The target, a protein-disulfide reductase from Panagrolaimidae: MASLFTDIPLKRNGGGAATAEDLKGKMVALYFSAHWCPPCREFTPKLKKFYEEAVNAGLEIVFISWDNTAKDQEAYLNKAHGNWLYIPHGDAGIEKLNKKYNMRGVPWLVLLNNDGSKAINDVVDDVEDLTVKDALKKWADKVV

The starting design, a 79-residue minibinder: SSLDEGVSDEEFARRFRAEFDIADEEARRSLEEEAREKGLSQEVVEEKLRKFRRPFRGTFARVARKRGIERLVDRYFPQ

Backbone model:
């Protein structure tokens, strides 16, 4: 995980510490999203509710914004997102991760194992259709 | 009838496209303002808009598959 975010700044929505060590020992979900997108506005509250339980079971989320401006990203975070991590608007890491995982639509959710060597691309439907417990078990089995 | 069958689906797709057109117009306005402020070329603006639009078609295509209206993807979000 550290190599994936080595030169990519992270912040935590709502404040608090945000370093690569916050990801150590966790599964990480990369959440590609934008407020201008109607399906994203529907999905983000569901992901927030999922995260409220999943964070205690070793899941972290990193929001990768497709919003147009830093102001739009900030408004979206404040209005709809959980207290997870995000990449500040304008950082080159946003394009780097988009290219690496070939994101072609939003919402998009890539599930990574602890060292980032394995991925499930993508898991939006699992969040919508499964309990937190069942989703985390399914993901752990796939990214062993 | 086929006319009745198509009305709701086409209206859904038109509304979906309209949301993206609004977002695109707002993005263009913001990027052009930034370019004016920073002395950036129109070529930089157009490149940033191409990047901004990259997820448009795929976003609708996923929704269209779930609704069974994949036939409308090329009409409203061509290539």
């Amino acid at each position: 995980m550290a190599s994936l975010f080595t030169d990519i700044p992270l912040k935590r929505n709502g404040g608090g510490a945000a370093t690569a060590e916050d990801l150590k020992g966790k599964m990480v979900a990369l959440y590609f999203s934008a407020h201008w997108c109607p399906p994203c506005r529907e999905f983000t509250p569901k992901l927030k509710k999922f995260y409220e339980e999943a964070v205690n079971a070793g899941l972290e989320i990193v929001f990768i914004s497709w919003d147009n401006t830093a102001k739009d990203q900030e408004a979206y975070l404040n209005k709809a997102h959980g207290n997870w991590l995000y990449i500040p608007h304008g950082d080159a890491g946003i394009e780097k991760l988009n290219k690496k995982y070939n994101m072609r639509g939003v919402p998009w959710l890539v599930l990574l194992n602890n060292d980032g060597s394995k991925a499930i691309n993508d898991v939006v439907d699992d969040v919508e259709d499964l309990t937190v417990k069942d989703a985390l078990k399914k993901w752990a089995d796939k990214v062993v | 009838s086929s006319l009745d069958e198509g009305v709701s689906d086409e209206e859904f797709a038109r509304r979906f496209r309209a949301e993206f057109d609004i977002a695109d117009e707002e993005a263009r306005r913001s990027l052009e303002e930034e370019a004016r402020e920073k002395g950036l070329s129109q070529e930089v603006v157009e490149e940033k808009l191409r990047k901004f639009r990259r997820p448009f078609r795929g976003t609708f295509a996923r929704v269209a598959r779930k609704r069974g209206i994949e036939r409308l993807v090329d009409r409203y979000f061509p290539q």

The site centered on target W36, a loop residue, with target P38, P39, W66 and N68 nearby. From binder helix 1, F16, F20 and A23 rested against target P39 or W36, and E19 paired with target R41. Binder helix 2 placed F52 and F56 on target W36, hydrogen-bonded to the target backbone through T59 and R62, and met acidic residues with R54, R62 and K66. All structures and binding changes described here were computed, not observed.

Each mutant was made from the best design so far, called the parent sequence. Residues belong to the binder unless assigned to the target.

## Mutant 1

Against the parent sequence, the mutant with S30->I, F52->V and P55->D was predicted to bind far more weakly. I30 settled against target T69, but valine at 52 lost target W36 and a backbone hydrogen bond to target W66. D55 lay against both tryptophans, a potentially costly place for a charge. The binder shifted, and R54 and K66 lost their salt bridges.

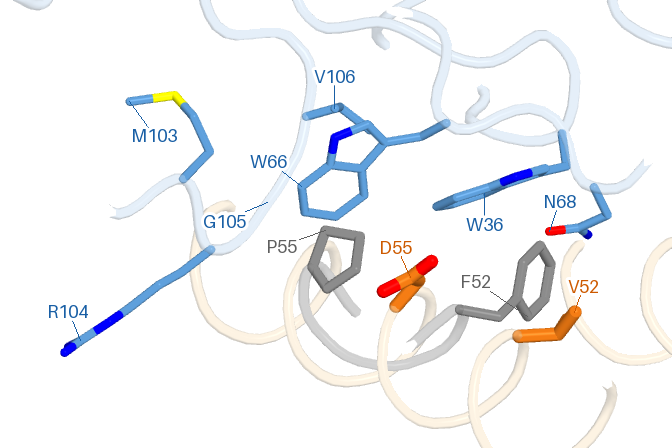
P55->D and F52->V near target W36, W66 and N68, with old side chains gray, new ones orange and target residues blue. Throughout, dashed lines are the polar contacts of just the one model drawn; the text goes by what most predictions agree on, which may be fewer bonds.

## Mutant 2

Consider F20->Y, F56->L and G58->P, which together greatly hurt predicted binding. Y20 still met target W36, whereas L56 no longer did. P58 reached target R104, but proline cannot donate a backbone hydrogen bond and may have distorted helix 2, where F52, R54 and P55 also lost interactions.

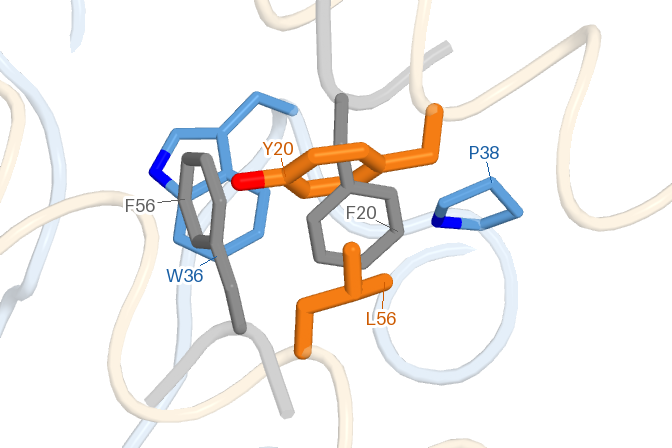
F20->Y and F56->L beside target W36 and P38.

## Mutant 3

Modeled here were A23->F, L31->E and R54->W, which appeared to impair binding. F23 added contact with target N68, while position 31 stayed clear of the target. W54 traded a salt bridge with target E95 for packing against target W36, W66, D67 and N68. The new rings may have crowded F52, which lost target W36 and its backbone hydrogen bond.

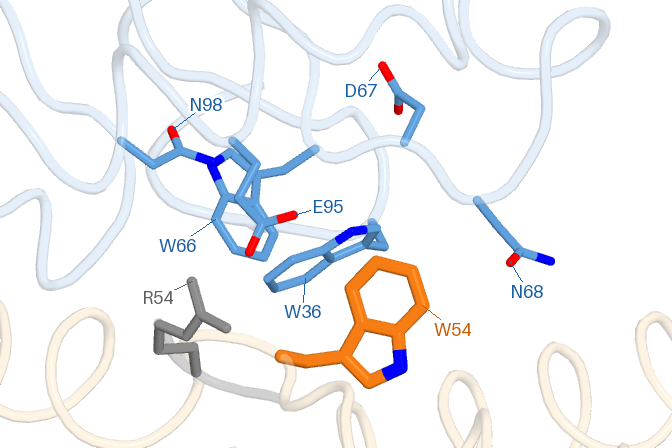
R54->W among target W36, W66, D67, N68 and E95.

## Mutant 4

For F16->M with P55->N, the prediction was improved binding, and this mutant became the parent sequence. M16 let go of target P39. Position 55 left target M103 and G105 to lie against target W36 and W66, where a neutral amide plausibly suited the rings better than aspartate.

The binder also shifted. F20 and A23 left target W36 and F52 lost its backbone hydrogen bond, but S30 hydrogen-bonded to target T69 and D72, and L31 met target N68. Neither edit was tested alone.

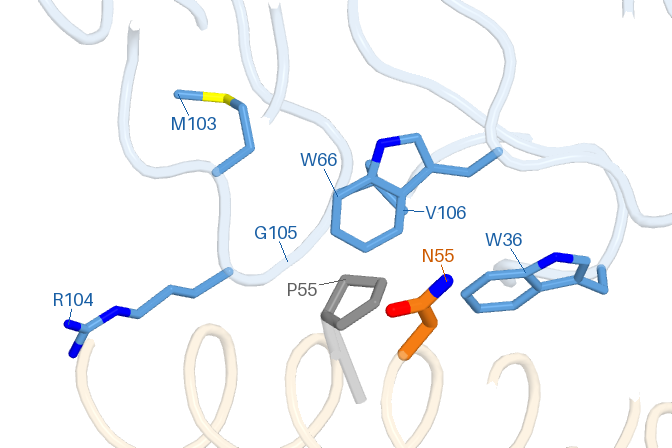
P55->N near target W36, W66, M103 and G105.

## Mutant 5

The mutant with E34->L and V63->I was predicted to bind about as well as the parent sequence. Leucine lay on target T69, as glutamate had. The larger I63 reached target P39, a gain perhaps offset by the loss of R62's hydrogen bond to the target P107 backbone.

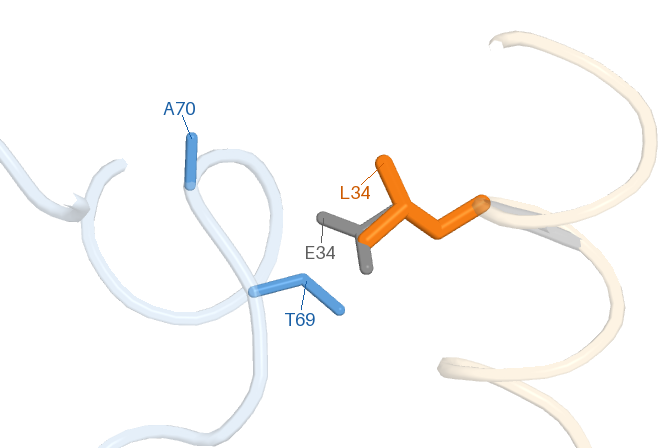
E34->L beside target T69 and A70.

## Mutant 6

Take S2->G, L3->F and F56->Y, which made little difference to predicted binding. In the N-terminal loop, position 2 still only grazed target E42, while F3 made a backbone hydrogen bond to it and leaned on target P38. Y56 kept target W36 and added target P38, but S30 lost its bond to target T69. The added packing brought no evident advantage.

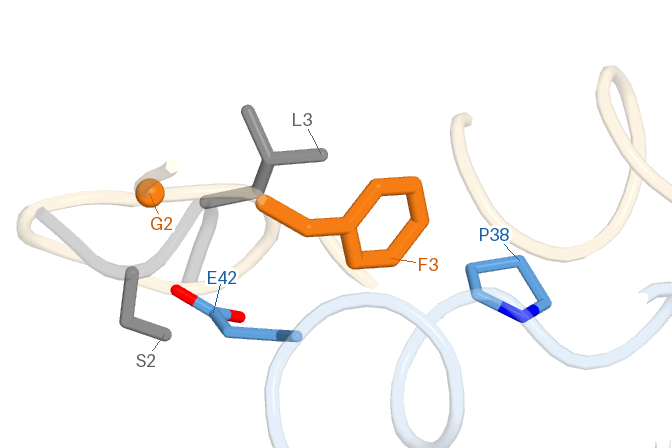
L3->F and S2->G near target P38 and E42.

## Mutant 7

When N55->G and T59->Y were modeled, they appeared to impair binding severely. Glycine, lacking a side chain, scarcely reached target W36 and W66. Y59 spread across target W36, C37, P38 and P39 but gave up threonine's hydrogen bond to the target V106 backbone. Either loss could have mattered, as could glycine's tendency to loosen helices.

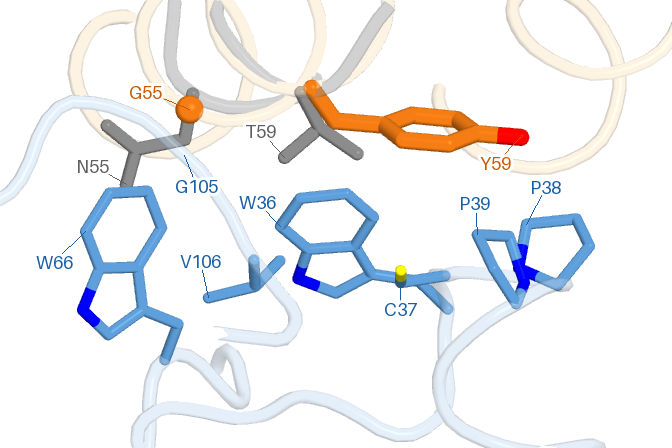
T59->Y and N55->G among target W36, P39, W66 and V106.

## Mutant 8

For L3->N, L55 in place of asparagine (N55->L) and T59->A, the prediction was much weaker binding. N3 had no lasting target contact. L55 still touched target W36 and W66 but lacked the polar amide, and A59 lost the hydrogen bond to target V106. S30, E33 and F52 also lost contacts with target T69, K71 and N68, suggesting a wider disturbance.

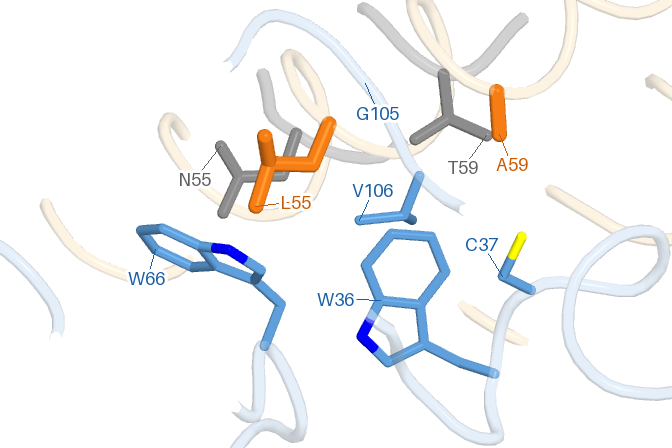
T59->A and N55->L near target W36, W66 and V106.

## Mutant 9

Compared with the parent sequence, K51->N with F56->I was expected to bind about equally. N51 dropped a salt bridge to target E95, while isoleucine preserved the packing on target W36. New contacts from M16 and F20 to target W36, P38 and P39 may have compensated.

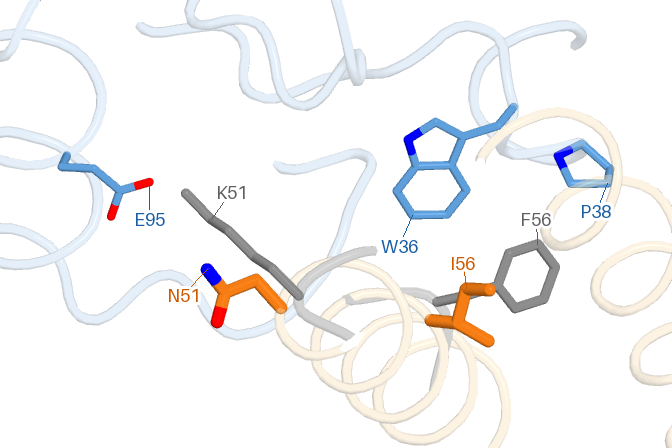
F56->I and K51->N with target W36, P38 and E95.

## Mutant 10

Consider M16->F, F56->Y and R62->K. They helped predicted binding and were carried forward as the new parent sequence. The restored F16 regained target P39, and Y56 stayed on target W36. K62 reproduced arginine's interactions: packing on target G105 and W108, a hydrogen bond to the target P107 backbone and a salt bridge with target D122. K66 lost its own bridge to that aspartate.

Aromatic rings pack well against proline, making F16 a plausible contributor, although no mutant isolated it.

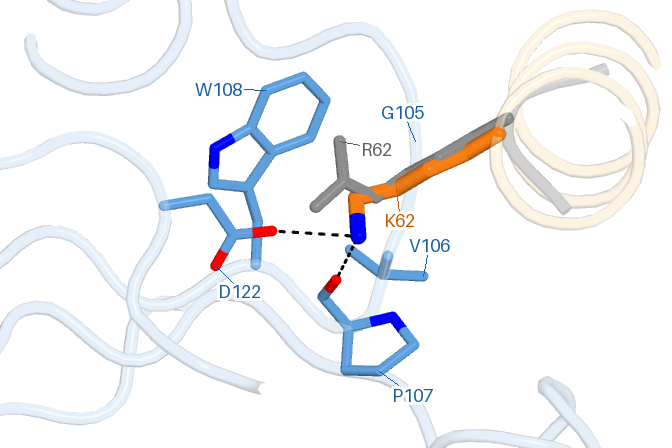
R62->K beside target G105, P107, W108 and D122.

## Mutant 11

The modeled edits E37->K and T59->A appeared to leave binding essentially unaffected. Charge reversal at 37 removed a salt bridge to target K71. A59 kept target W36 but lost both packing and hydrogen bonding with target V106. This tolerance suggested that T59->A alone did not explain mutant 8, though the parent sequences differed.

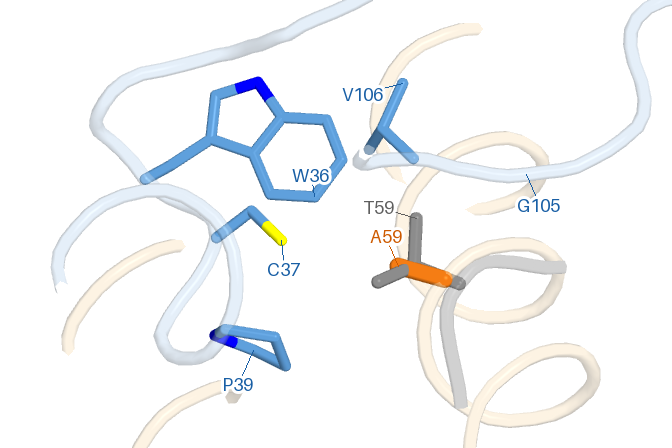
T59->A near target W36, C37 and V106.

## Mutant 12

With E19->L and Y56->H, computed binding was weaker than that of the parent sequence. L19 retained packing on target P38 but could not pair with target R41. H56 still met target W36, with a smaller, more polar ring. The missing salt bridge was a likely cause, but histidine may have contributed.

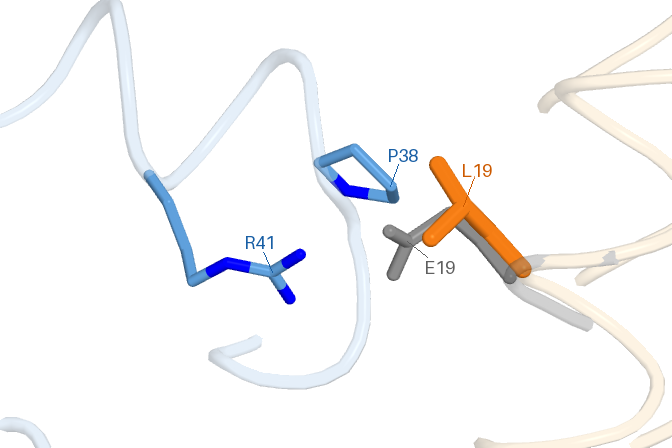
E19->L beside target P38 and R41.

## Mutant 13

The mutant with E33->Q and E37->H was predicted to bind much like the parent sequence. Both helix 1 positions lost their salt bridges to target K71. These pairs apparently contributed little, as is common for charges exposed to water.

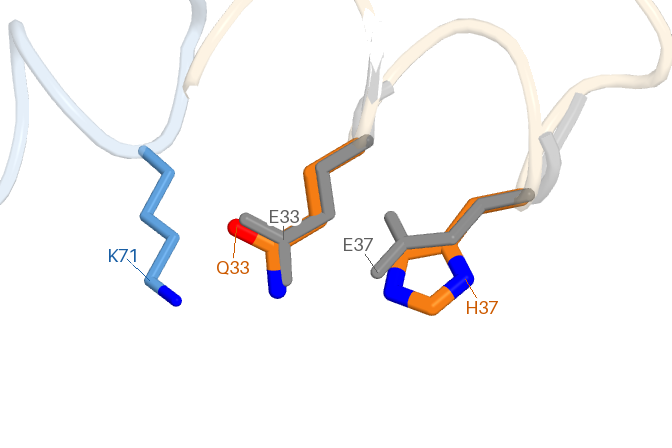
E33->Q and E37->H near target K71.

## Mutant 14

Now take S1->A and V63->P, which hurt predicted binding. Position 1 had no stable target contact with either side chain, and P63 lost only a glancing touch on target P39. L3 and T59 even gained packing, so the contacts did not explain the decline. Proline may have strained helix 2.

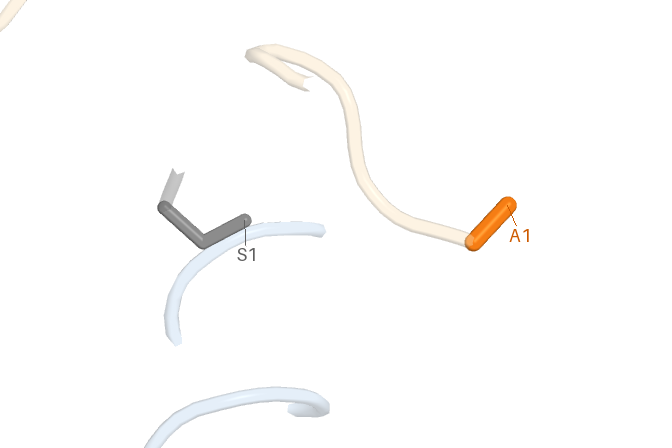
S1->A, with the old binder overlaid on the new pose and no target residue close enough to draw.

## Mutant 15

In this case K51->N and Y56->F were modeled, and binding appeared about unchanged. The salt bridge to target E95 again disappeared. F56 lay against target W36 and P38, and the N-terminal loop picked up target P38 and E42. The tyrosine hydroxyl seemed dispensable, unless these gains masked its loss.

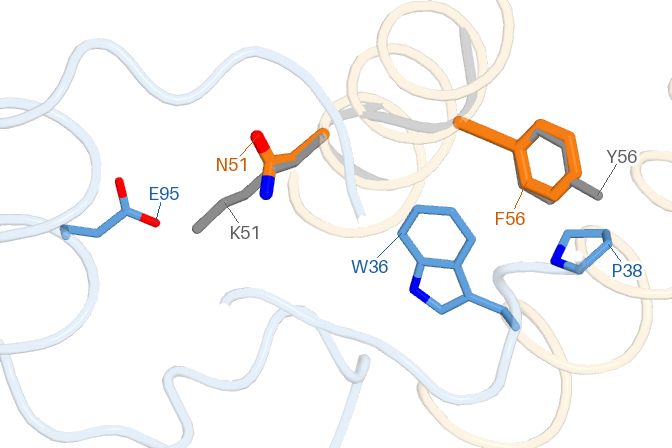
Y56->F and K51->N with target W36, P38 and E95.

## Mutant 16

For S30->Y with Y56->V, the prediction was greatly weakened binding. Y30 lost serine's hydrogen bond to target D72 and only brushed target T69, while the smaller V56 still touched target W36. The binder shifted, separating L31, E33 and E34 from target N68, K71 and T69. Tyrosine may have been too bulky there, although valine could have shared responsibility.

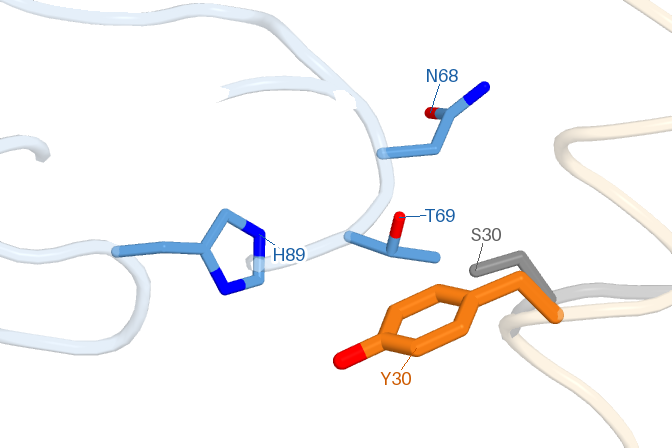
S30->Y near target N68, T69 and H89, with the old binder overlaid on the new pose.

## The resulting design

The best design overall was mutant 10: SSLDEGVSDEEFARRFRAEFDIADEEARRSLEEEAREKGLSQEVVEEKLRKFRRNYRGTFAKVARKRGIERLVDRYFPQ

It differed from the start by P55->N, F56->Y and R62->K, and was predicted to bind far better, with a confidently modeled interface.

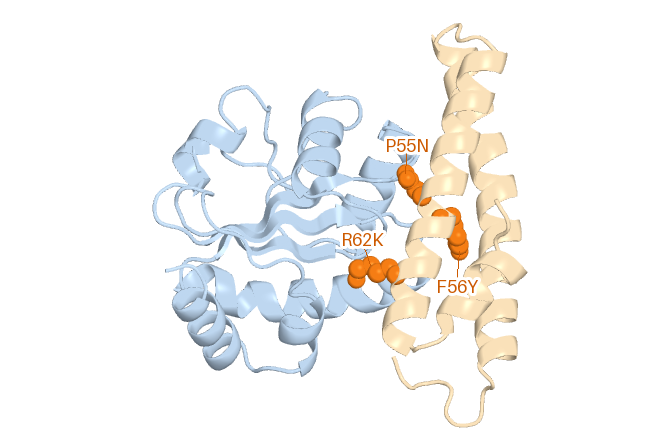
The final complex, with the target pale blue, the binder pale orange and side chains that differ from the start as orange spheres.

The predictions favored a binder that surrounded target W36, with phenylalanine at 52, neutral asparagine at 55 and a sizable, largely nonpolar side chain at 56, where tyrosine, phenylalanine and isoleucine all served. On helix 1, they favored F16 against target P39, acidic E19 opposite target R41 and small, polar S30 beside target D72. On helix 2, a small residue at 59 fitted, and basic residues at 62 and 66 matched target D122 and D125. Salt bridges to target K71 and E95 appeared expendable.

Because edits came in groups, the warnings remain inferences. The predictions favored avoiding proline at 58 or 63, bulky rings at 30, 54 or 59, valine at 52, loss of the charge at 19, and aspartate, glycine or leucine at 55.